The target was a bacterial PqqD family protein.

Target sequence: MRILKLSDNVSLKQYQEKYMLFDNLNGNIYKLNRLSYEILLLCDGKSTDEDIINNIINNFAVSTEKAAKDFDDIINTLLDKHYVLNII

Starting nanobody, numbered sequentially along the chain: QVQLVESGGGLVQAGGSLRLSCAASGRTDSIKVMGWFRQAPGKERESVAAISRTGFMEHYADSVKGRFTISRDNSKNTVYLQMNSLKPEDTAVYYCAASRGYGMGRESYYDYWGQGTQVTVSS

The predicted pose of the binder on its target:
Amino acid sequence: MRILKLSDNVSLKQYQEKYMLFDNLNGNIYKLNRLSYEILLLCDGKSTDEDIINNIINNFAVSTEKAAKDFDDIINTLLDKHYVLNII
Amino acid sequence: QVQLVESGGGLVQAGGSLRLSCAASGRTDSIKVMGWFRQAPGKERESVAAISRTGFMEHYADSVKGRFTISRDNSKNTVYLQMNSLKPEDTAVYYCAASRGYGMGRESYYDYWGQGTQVTVSS
């Protein structure tokens, strides 16, 4: 179980249907899909993995298996880059 | 244990478009990131674009933003680079690369490389 928080060193931006993550320290800009953007909005330092996955399943037309798999890829990528933090 | 095969290179006039493809085979389940690099004569190889395993995250070099689009089709283990509004400065050998780690943008992050495909943009 993890409690996930978006790093203070990144910014999320939406312009119409474009979703971006800005690394405020090095200036890198990443284009995100909508699912990953919504997941990052839920990384509030209070929600667990399960809380976030359940929210995604309820709001996207995806199976539990696919949601968990995509969630794992997204979160492990962003943890490795230090854009998401596990605060436990 | 991963083989990468590029296709789609060629000669095109400035302002034109090309689409590169990279088919991955072998033990692809360990691959976390795929990307495109390019090397012009006398220059160092540089990152062009990268895409995460599920396609949720993309990174682009500043010189190609707005003109190039990376995408993937996981059912075919294939990554694409759509190159629009091509300029003579885009002339290079383009390489597909794959990484078992999550890094993007640096050549040292990538474990597997294709043979390259030539793109030539005439003025």

All structures and binding effects described here were computed, and none was measured in a laboratory.

## Mutant 1

The swaps were T to S at position 54 (CDR2) and Y to N at position 102 (CDR3). T54 had hydrogen-bonded to target D73, while Y102 lay against target N76, T77 and D80 and made a backbone hydrogen bond to K81. Predicted affinity rose, and this mutant became the reference. S54 retained a hydrogen bond to D73. N102 kept the K81 bond, rested against T77 and K81, and gained a hydrogen bond to D80, suggesting that a small amide suited this charged patch.

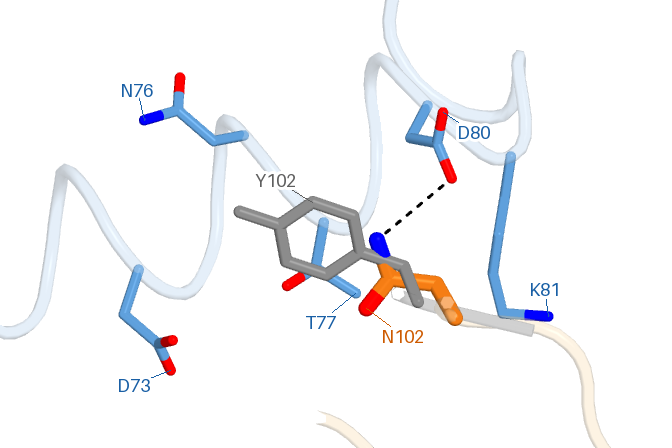
Y to N at position 102 near target T77, D80 and K81, with the old side chain gray, the new one orange and target residues blue. In every panel, a dashed line is a polar contact in that particular model; the text follows the consensus of the predictions, so the two can differ.

## Mutant 2

G to V at position 105 accompanied S to E at position 108, both CDR3 sites without lasting target contact. The pair was predicted to strengthen binding and was carried forward. V105 grazed target N28 and Y30, while E108 made no stable contact. Valine may have stiffened the loop, but neither swap was isolated.

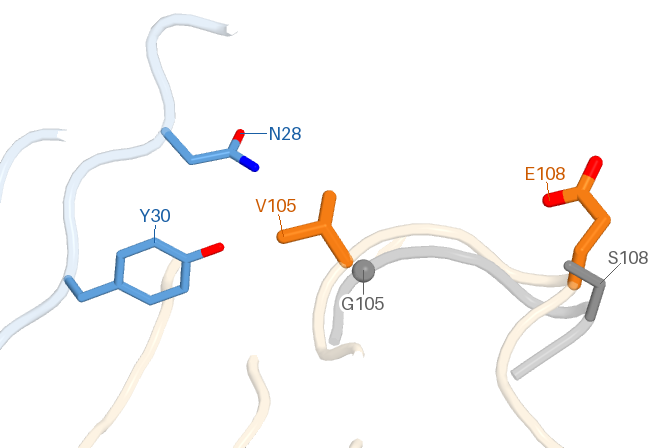
G to V at position 105 and S to E at position 108, with target N28 and Y30.

## Mutant 3

The swaps were M to D at position 57 and G to D at position 103. M57 had nestled among target Y30, L32, L78, K81 and Y83, and G103 only brushed K81. Predicted binding was greatly reduced, and no reliable complex emerged. Burying a carboxylate in methionine's largely hydrophobic site was probably costly, although D103 may have contributed.

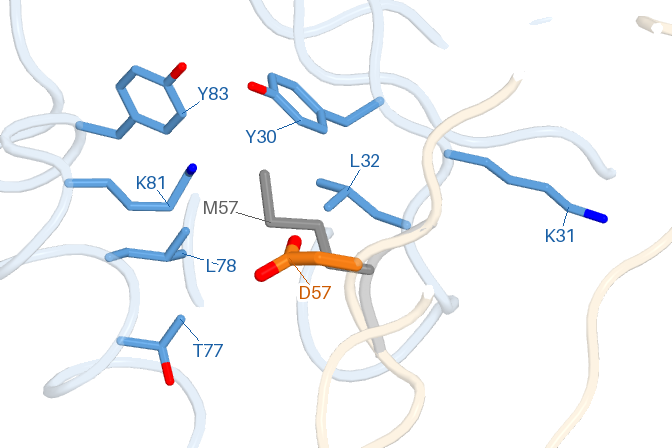
M to D at position 57, overlaid on the earlier pose, with target Y30, L32, L78 and Y83.

## Mutant 4

This mutant combined S to N at position 54 with N to G at position 102, residues that had hydrogen-bonded to target D73 and D80, respectively. Predicted affinity fell sharply. N54 merely skimmed target D70 and D73, and G102 kept only the backbone bond to K81. The lost hydrogen bonds apparently outweighed new links, including a salt bridge from binder K32 to target D80.

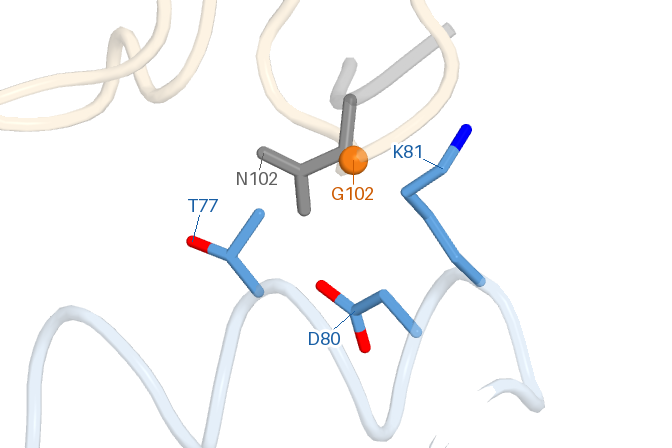
N to G at position 102, with target T77, D80 and K81.

## Mutant 5

Y to D at position 109 replaced a CDR3 residue that made no persistent target contact. Predicted binding was improved, and this became the reference, retaining the swaps of mutants 1 and 2. D109 also stayed off the target, so the contacts did not explain the gain.

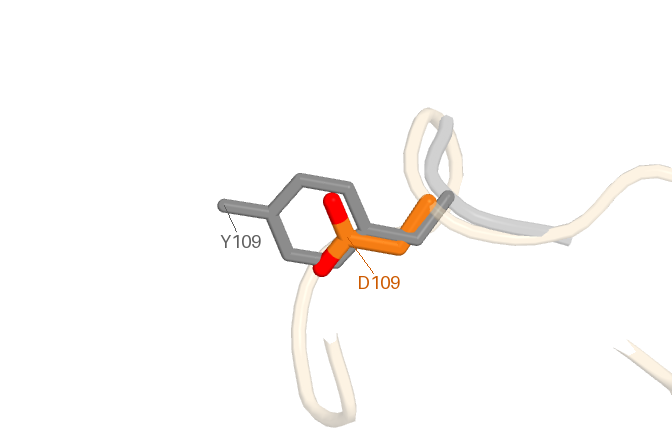
Y to D at position 109, with no target residue near enough to draw.

## Mutant 6

E to L at position 58 was paired with G to R at position 103. E58 had lain against target K31, sharing a hydrogen bond between their backbones, and G103 sat at the edge of target K81. The pair was predicted to impair binding severely, leaving the binder's placement uncertain. Removing an acid beside one lysine and adding a base beside another could both have been unfavorable.

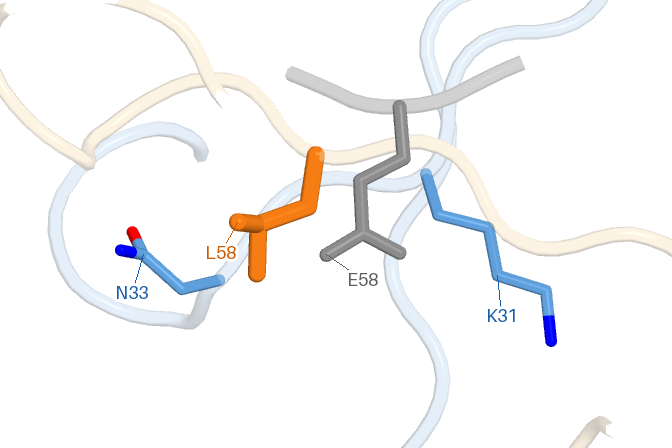
E to L at position 58, with target K31 and N33.

## Mutant 7

The swaps were R to H at position 53, which lightly touched target D73, and M to Q at position 57, which filled the site around target Y30, L32 and L78. Predicted affinity dropped steeply, with no dependable binding geometry. Glutamine approximates methionine's size, so its polarity was a plausible cause, though H53 could have shared the blame.

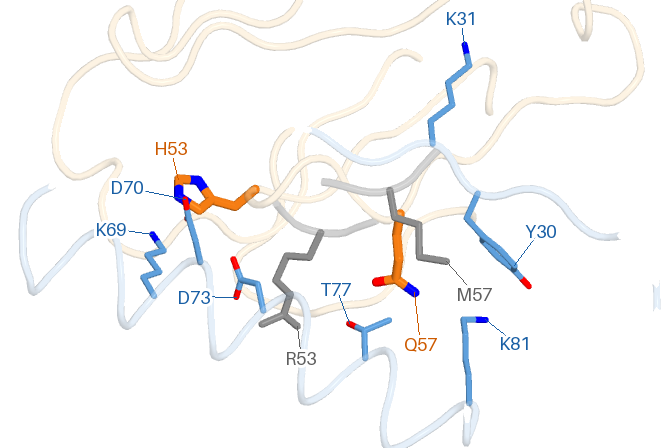
M to Q at position 57 and R to H at position 53, with target Y30, D73 and K81.

## Mutant 8

E to L at position 58 was made alone, at the residue paired with target K31. It was predicted to weaken binding greatly, and the complex could not be modelled with confidence. This swap was therefore sufficient for a loss like that of mutant 6. Leucine can form the same backbone bond, which pointed to the glutamate side chain, perhaps through its attraction to the lysine.

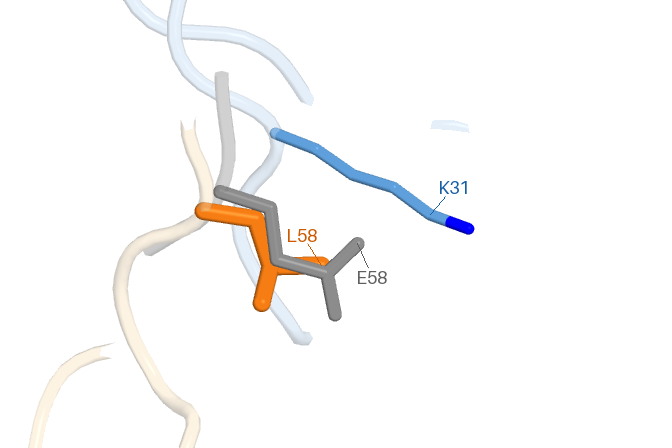
E to L at position 58, with target K31.

## Mutant 9

N to L at position 102 came with M to L at position 104. N102 had hydrogen-bonded to target D80, and M104 leaned on target Y30. Predicted binding was much reduced, and no trustworthy pose was found. Leucine's side chain cannot hydrogen-bond to D80, and its branching may have fitted Y30 poorly.

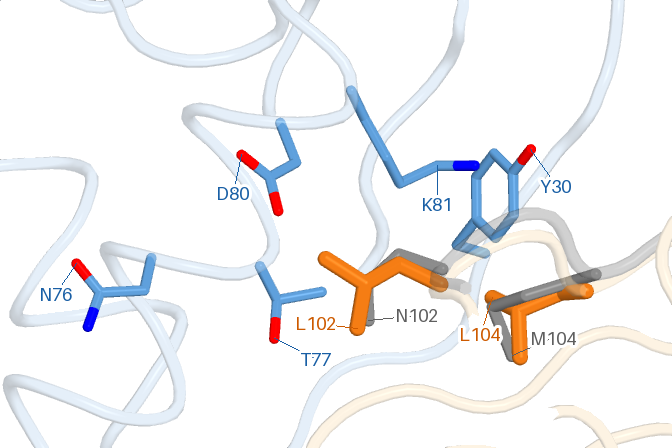
N to L at position 102 and M to L at position 104, with target Y30 and D80.

## Mutant 10

N to E at position 102 altered only the partner of target D80. Predicted affinity fell. E102 preserved the contacts with target T77 and K81 but brought its negative charge close to D80, probably replacing a hydrogen bond with repulsion.

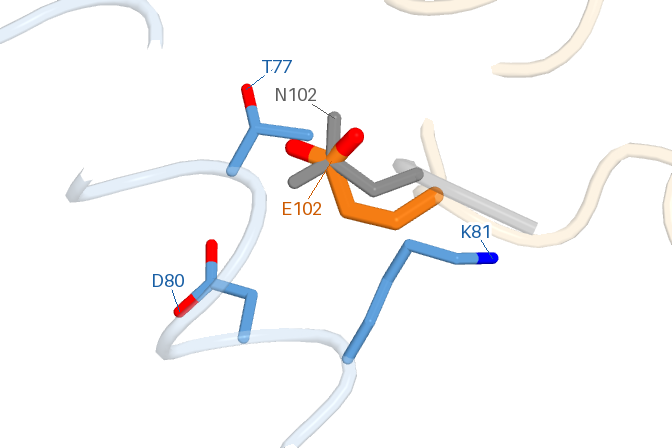
N to E at position 102, with target T77, D80 and K81.

## Mutant 11

F to Y at position 56 changed a CDR2 ring seated among target L32, S36, I74, T77 and L78, its backbone hydrogen-bonded to that of N33. The swap was predicted to impair binding strongly. Y56 gained hydrogen bonds to target T77 and the D73 backbone but left L32, S36 and L78, while binder M57 lost target K81 and Y83. The hydroxyl seemed to displace the ring from its hydrophobic pocket.

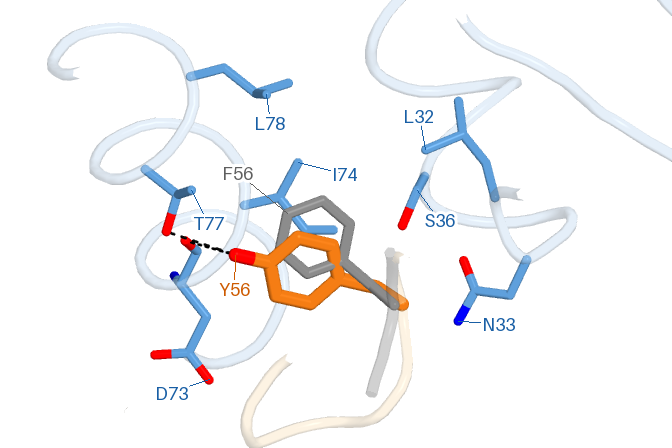
F to Y at position 56, with target L32, D73, I74, T77 and L78.

## Mutant 12

F to Y at position 56, in the pocket by target L32 and I74, was combined with G to R at position 103, beside target K81. Predicted binding was again far below the reference, now without a credible pose. R103 offered no rescue, but its own cost was unclear because tyrosine alone had been so damaging.

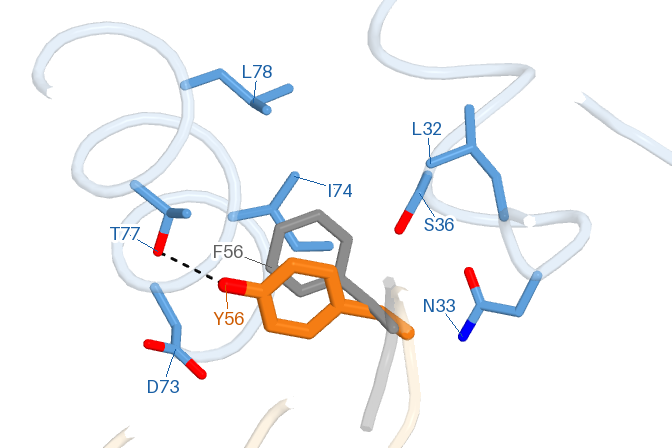
F to Y at position 56, with target L32, I74 and L78.

## Mutant 13

The swaps were F to N at position 56, the pocket residue, and N to S at position 102, the partner of target D80. Together they were predicted to weaken binding. N56 kept only the backbone bond to target N33, S102 lost the D80 bond, and binder S54 lost its bond to target D73. A salt bridge from binder K32 to target D80 may have partly offset the vacated pocket.

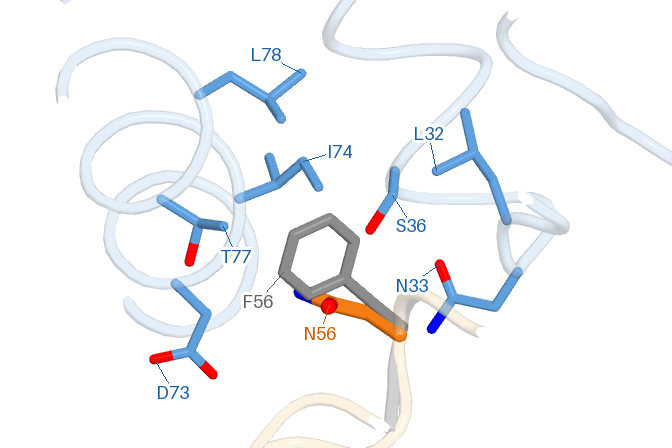
F to N at position 56, with target L32, N33 and I74.

## Mutant 14

F to S at position 56 alone replaced the ring lying between target L32 and the I74 to L78 helix segment. Predicted affinity fell a long way. S56 held the backbone bond to target N33 but otherwise reached only I74, suggesting that backbone pairing could not substitute for hydrophobic filling.

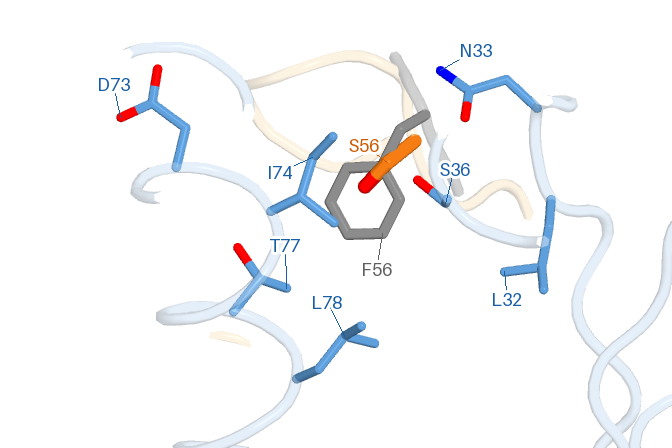
F to S at position 56, with target L32, N33, I74 and L78.

## Mutant 15

E to T at position 58, next to target K31, was joined by N to Y at position 102, next to target D80. Predicted binding was heavily reduced. T58 maintained the backbone bond but no longer lay against K31. Y102 resumed its starting contacts, without a hydrogen bond to D80. Either loss could have mattered.

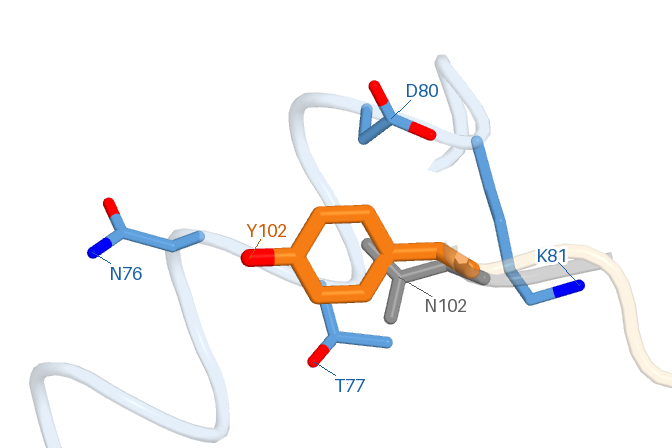
N to Y at position 102, with target N76, T77, D80 and K81.

## Mutant 16

The swaps were R to G at position 100, which had no stable target contact, and N to L at position 102, which hydrogen-bonded to target D80. They were predicted to weaken binding markedly. L102 touched target T77, D80 and K81 but lacked the D80 bond. G100 remained out of contact and may have loosened CDR3.

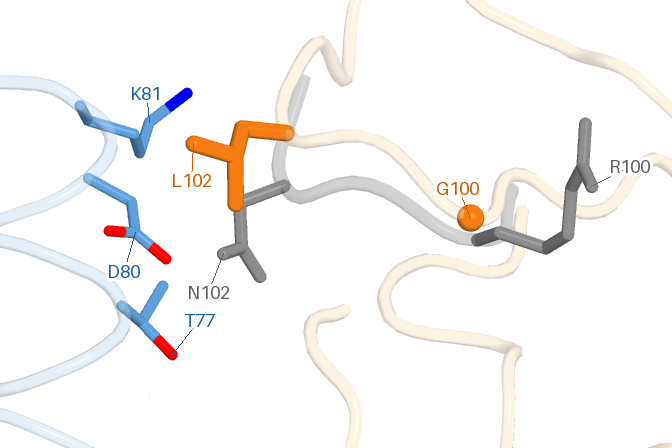
N to L at position 102 and R to G at position 100, with target T77, D80 and K81.

## Mutant 17

N to Y at position 102 alone returned the partner of target D80 to its starting identity. Predicted affinity fell, though less than in mutant 15, implying an additional cost from T58 there. Y102 spread over target N76, T77 and D80 without hydrogen-bonding to the aspartate, supporting a role for asparagine in the gain of mutant 1.

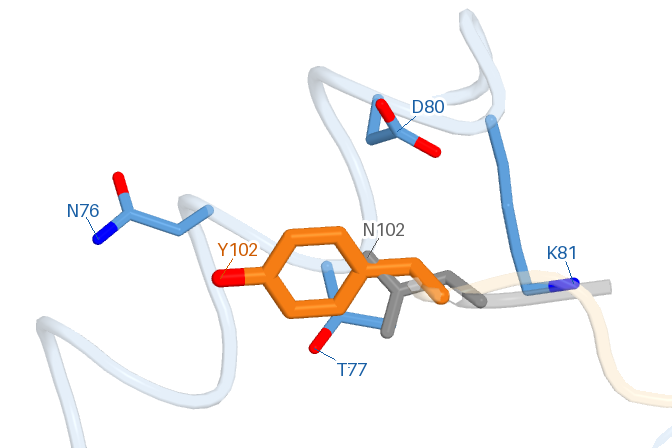
N to Y at position 102, with target N76, T77 and D80.

## Mutant 18

R to G at position 53, on the fringe of target D73, accompanied F to Y at position 56, in the hydrophobic pocket. Predicted binding was greatly reduced. G53 made no lasting contact, and binder S54 lost its D73 bond. Y56 again withdrew from target L32 and L78, which probably accounted for much of the loss.

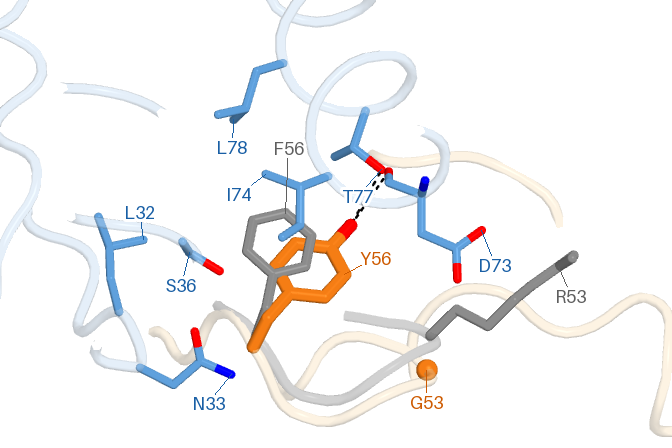
F to Y at position 56 and R to G at position 53, with target L32, D73 and L78.

## Final design and target preferences

The best design was mutant 5, which carried S54, N102, V105, E108 and D109. Its interface was confidently modelled, and its predicted binding far exceeded that of the starting nanobody.

Final sequence: QVQLVESGGGLVQAGGSLRLSCAASGRTDSIKVMGWFRQAPGKERESVAAISRSGFMEHYADSVKGRFTISRDNSKNTVYLQMNSLKPEDTAVYYCAASRGNGMVREEDYDYWGQGTQVTVSS

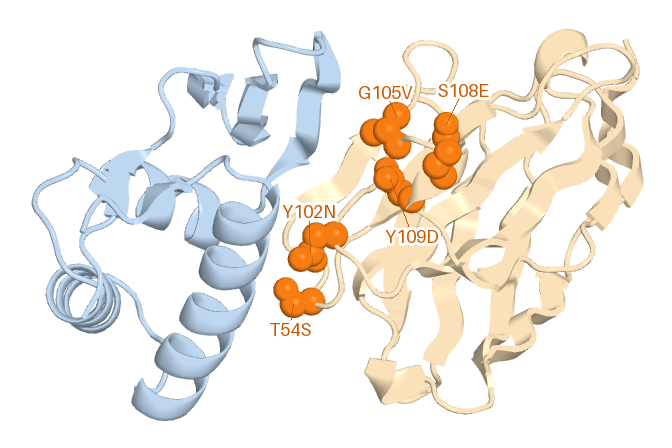
The final complex, with the target pale blue, the binder pale orange and side chains differing from the start as orange spheres.

The predictions favored a hydrophobic CDR2 core, with binder F56 among target L32, I74 and L78, and binder M57 against target Y30, L32, L78 and Y83. Backbone bonds from binder positions 56 and 58 to target N33 and K31 flanked it, and glutamate was preferred at 58. Small, neutral hydrogen-bonding side chains suited the target's acidic helix residues, with binder S54 at D73 and N102 at D80. Binder H59 and M104 covered target Y30. Binder V105, E108 and D109 were favored for reasons the contacts left unclear.

The predictions disfavored tyrosine or small polar residues at binder position 56, leucine or threonine at 58, and an acid or tyrosine at 102. Polar residues at 57, charges at 103 and leucine at 102 also fared poorly, but only ever alongside other swaps.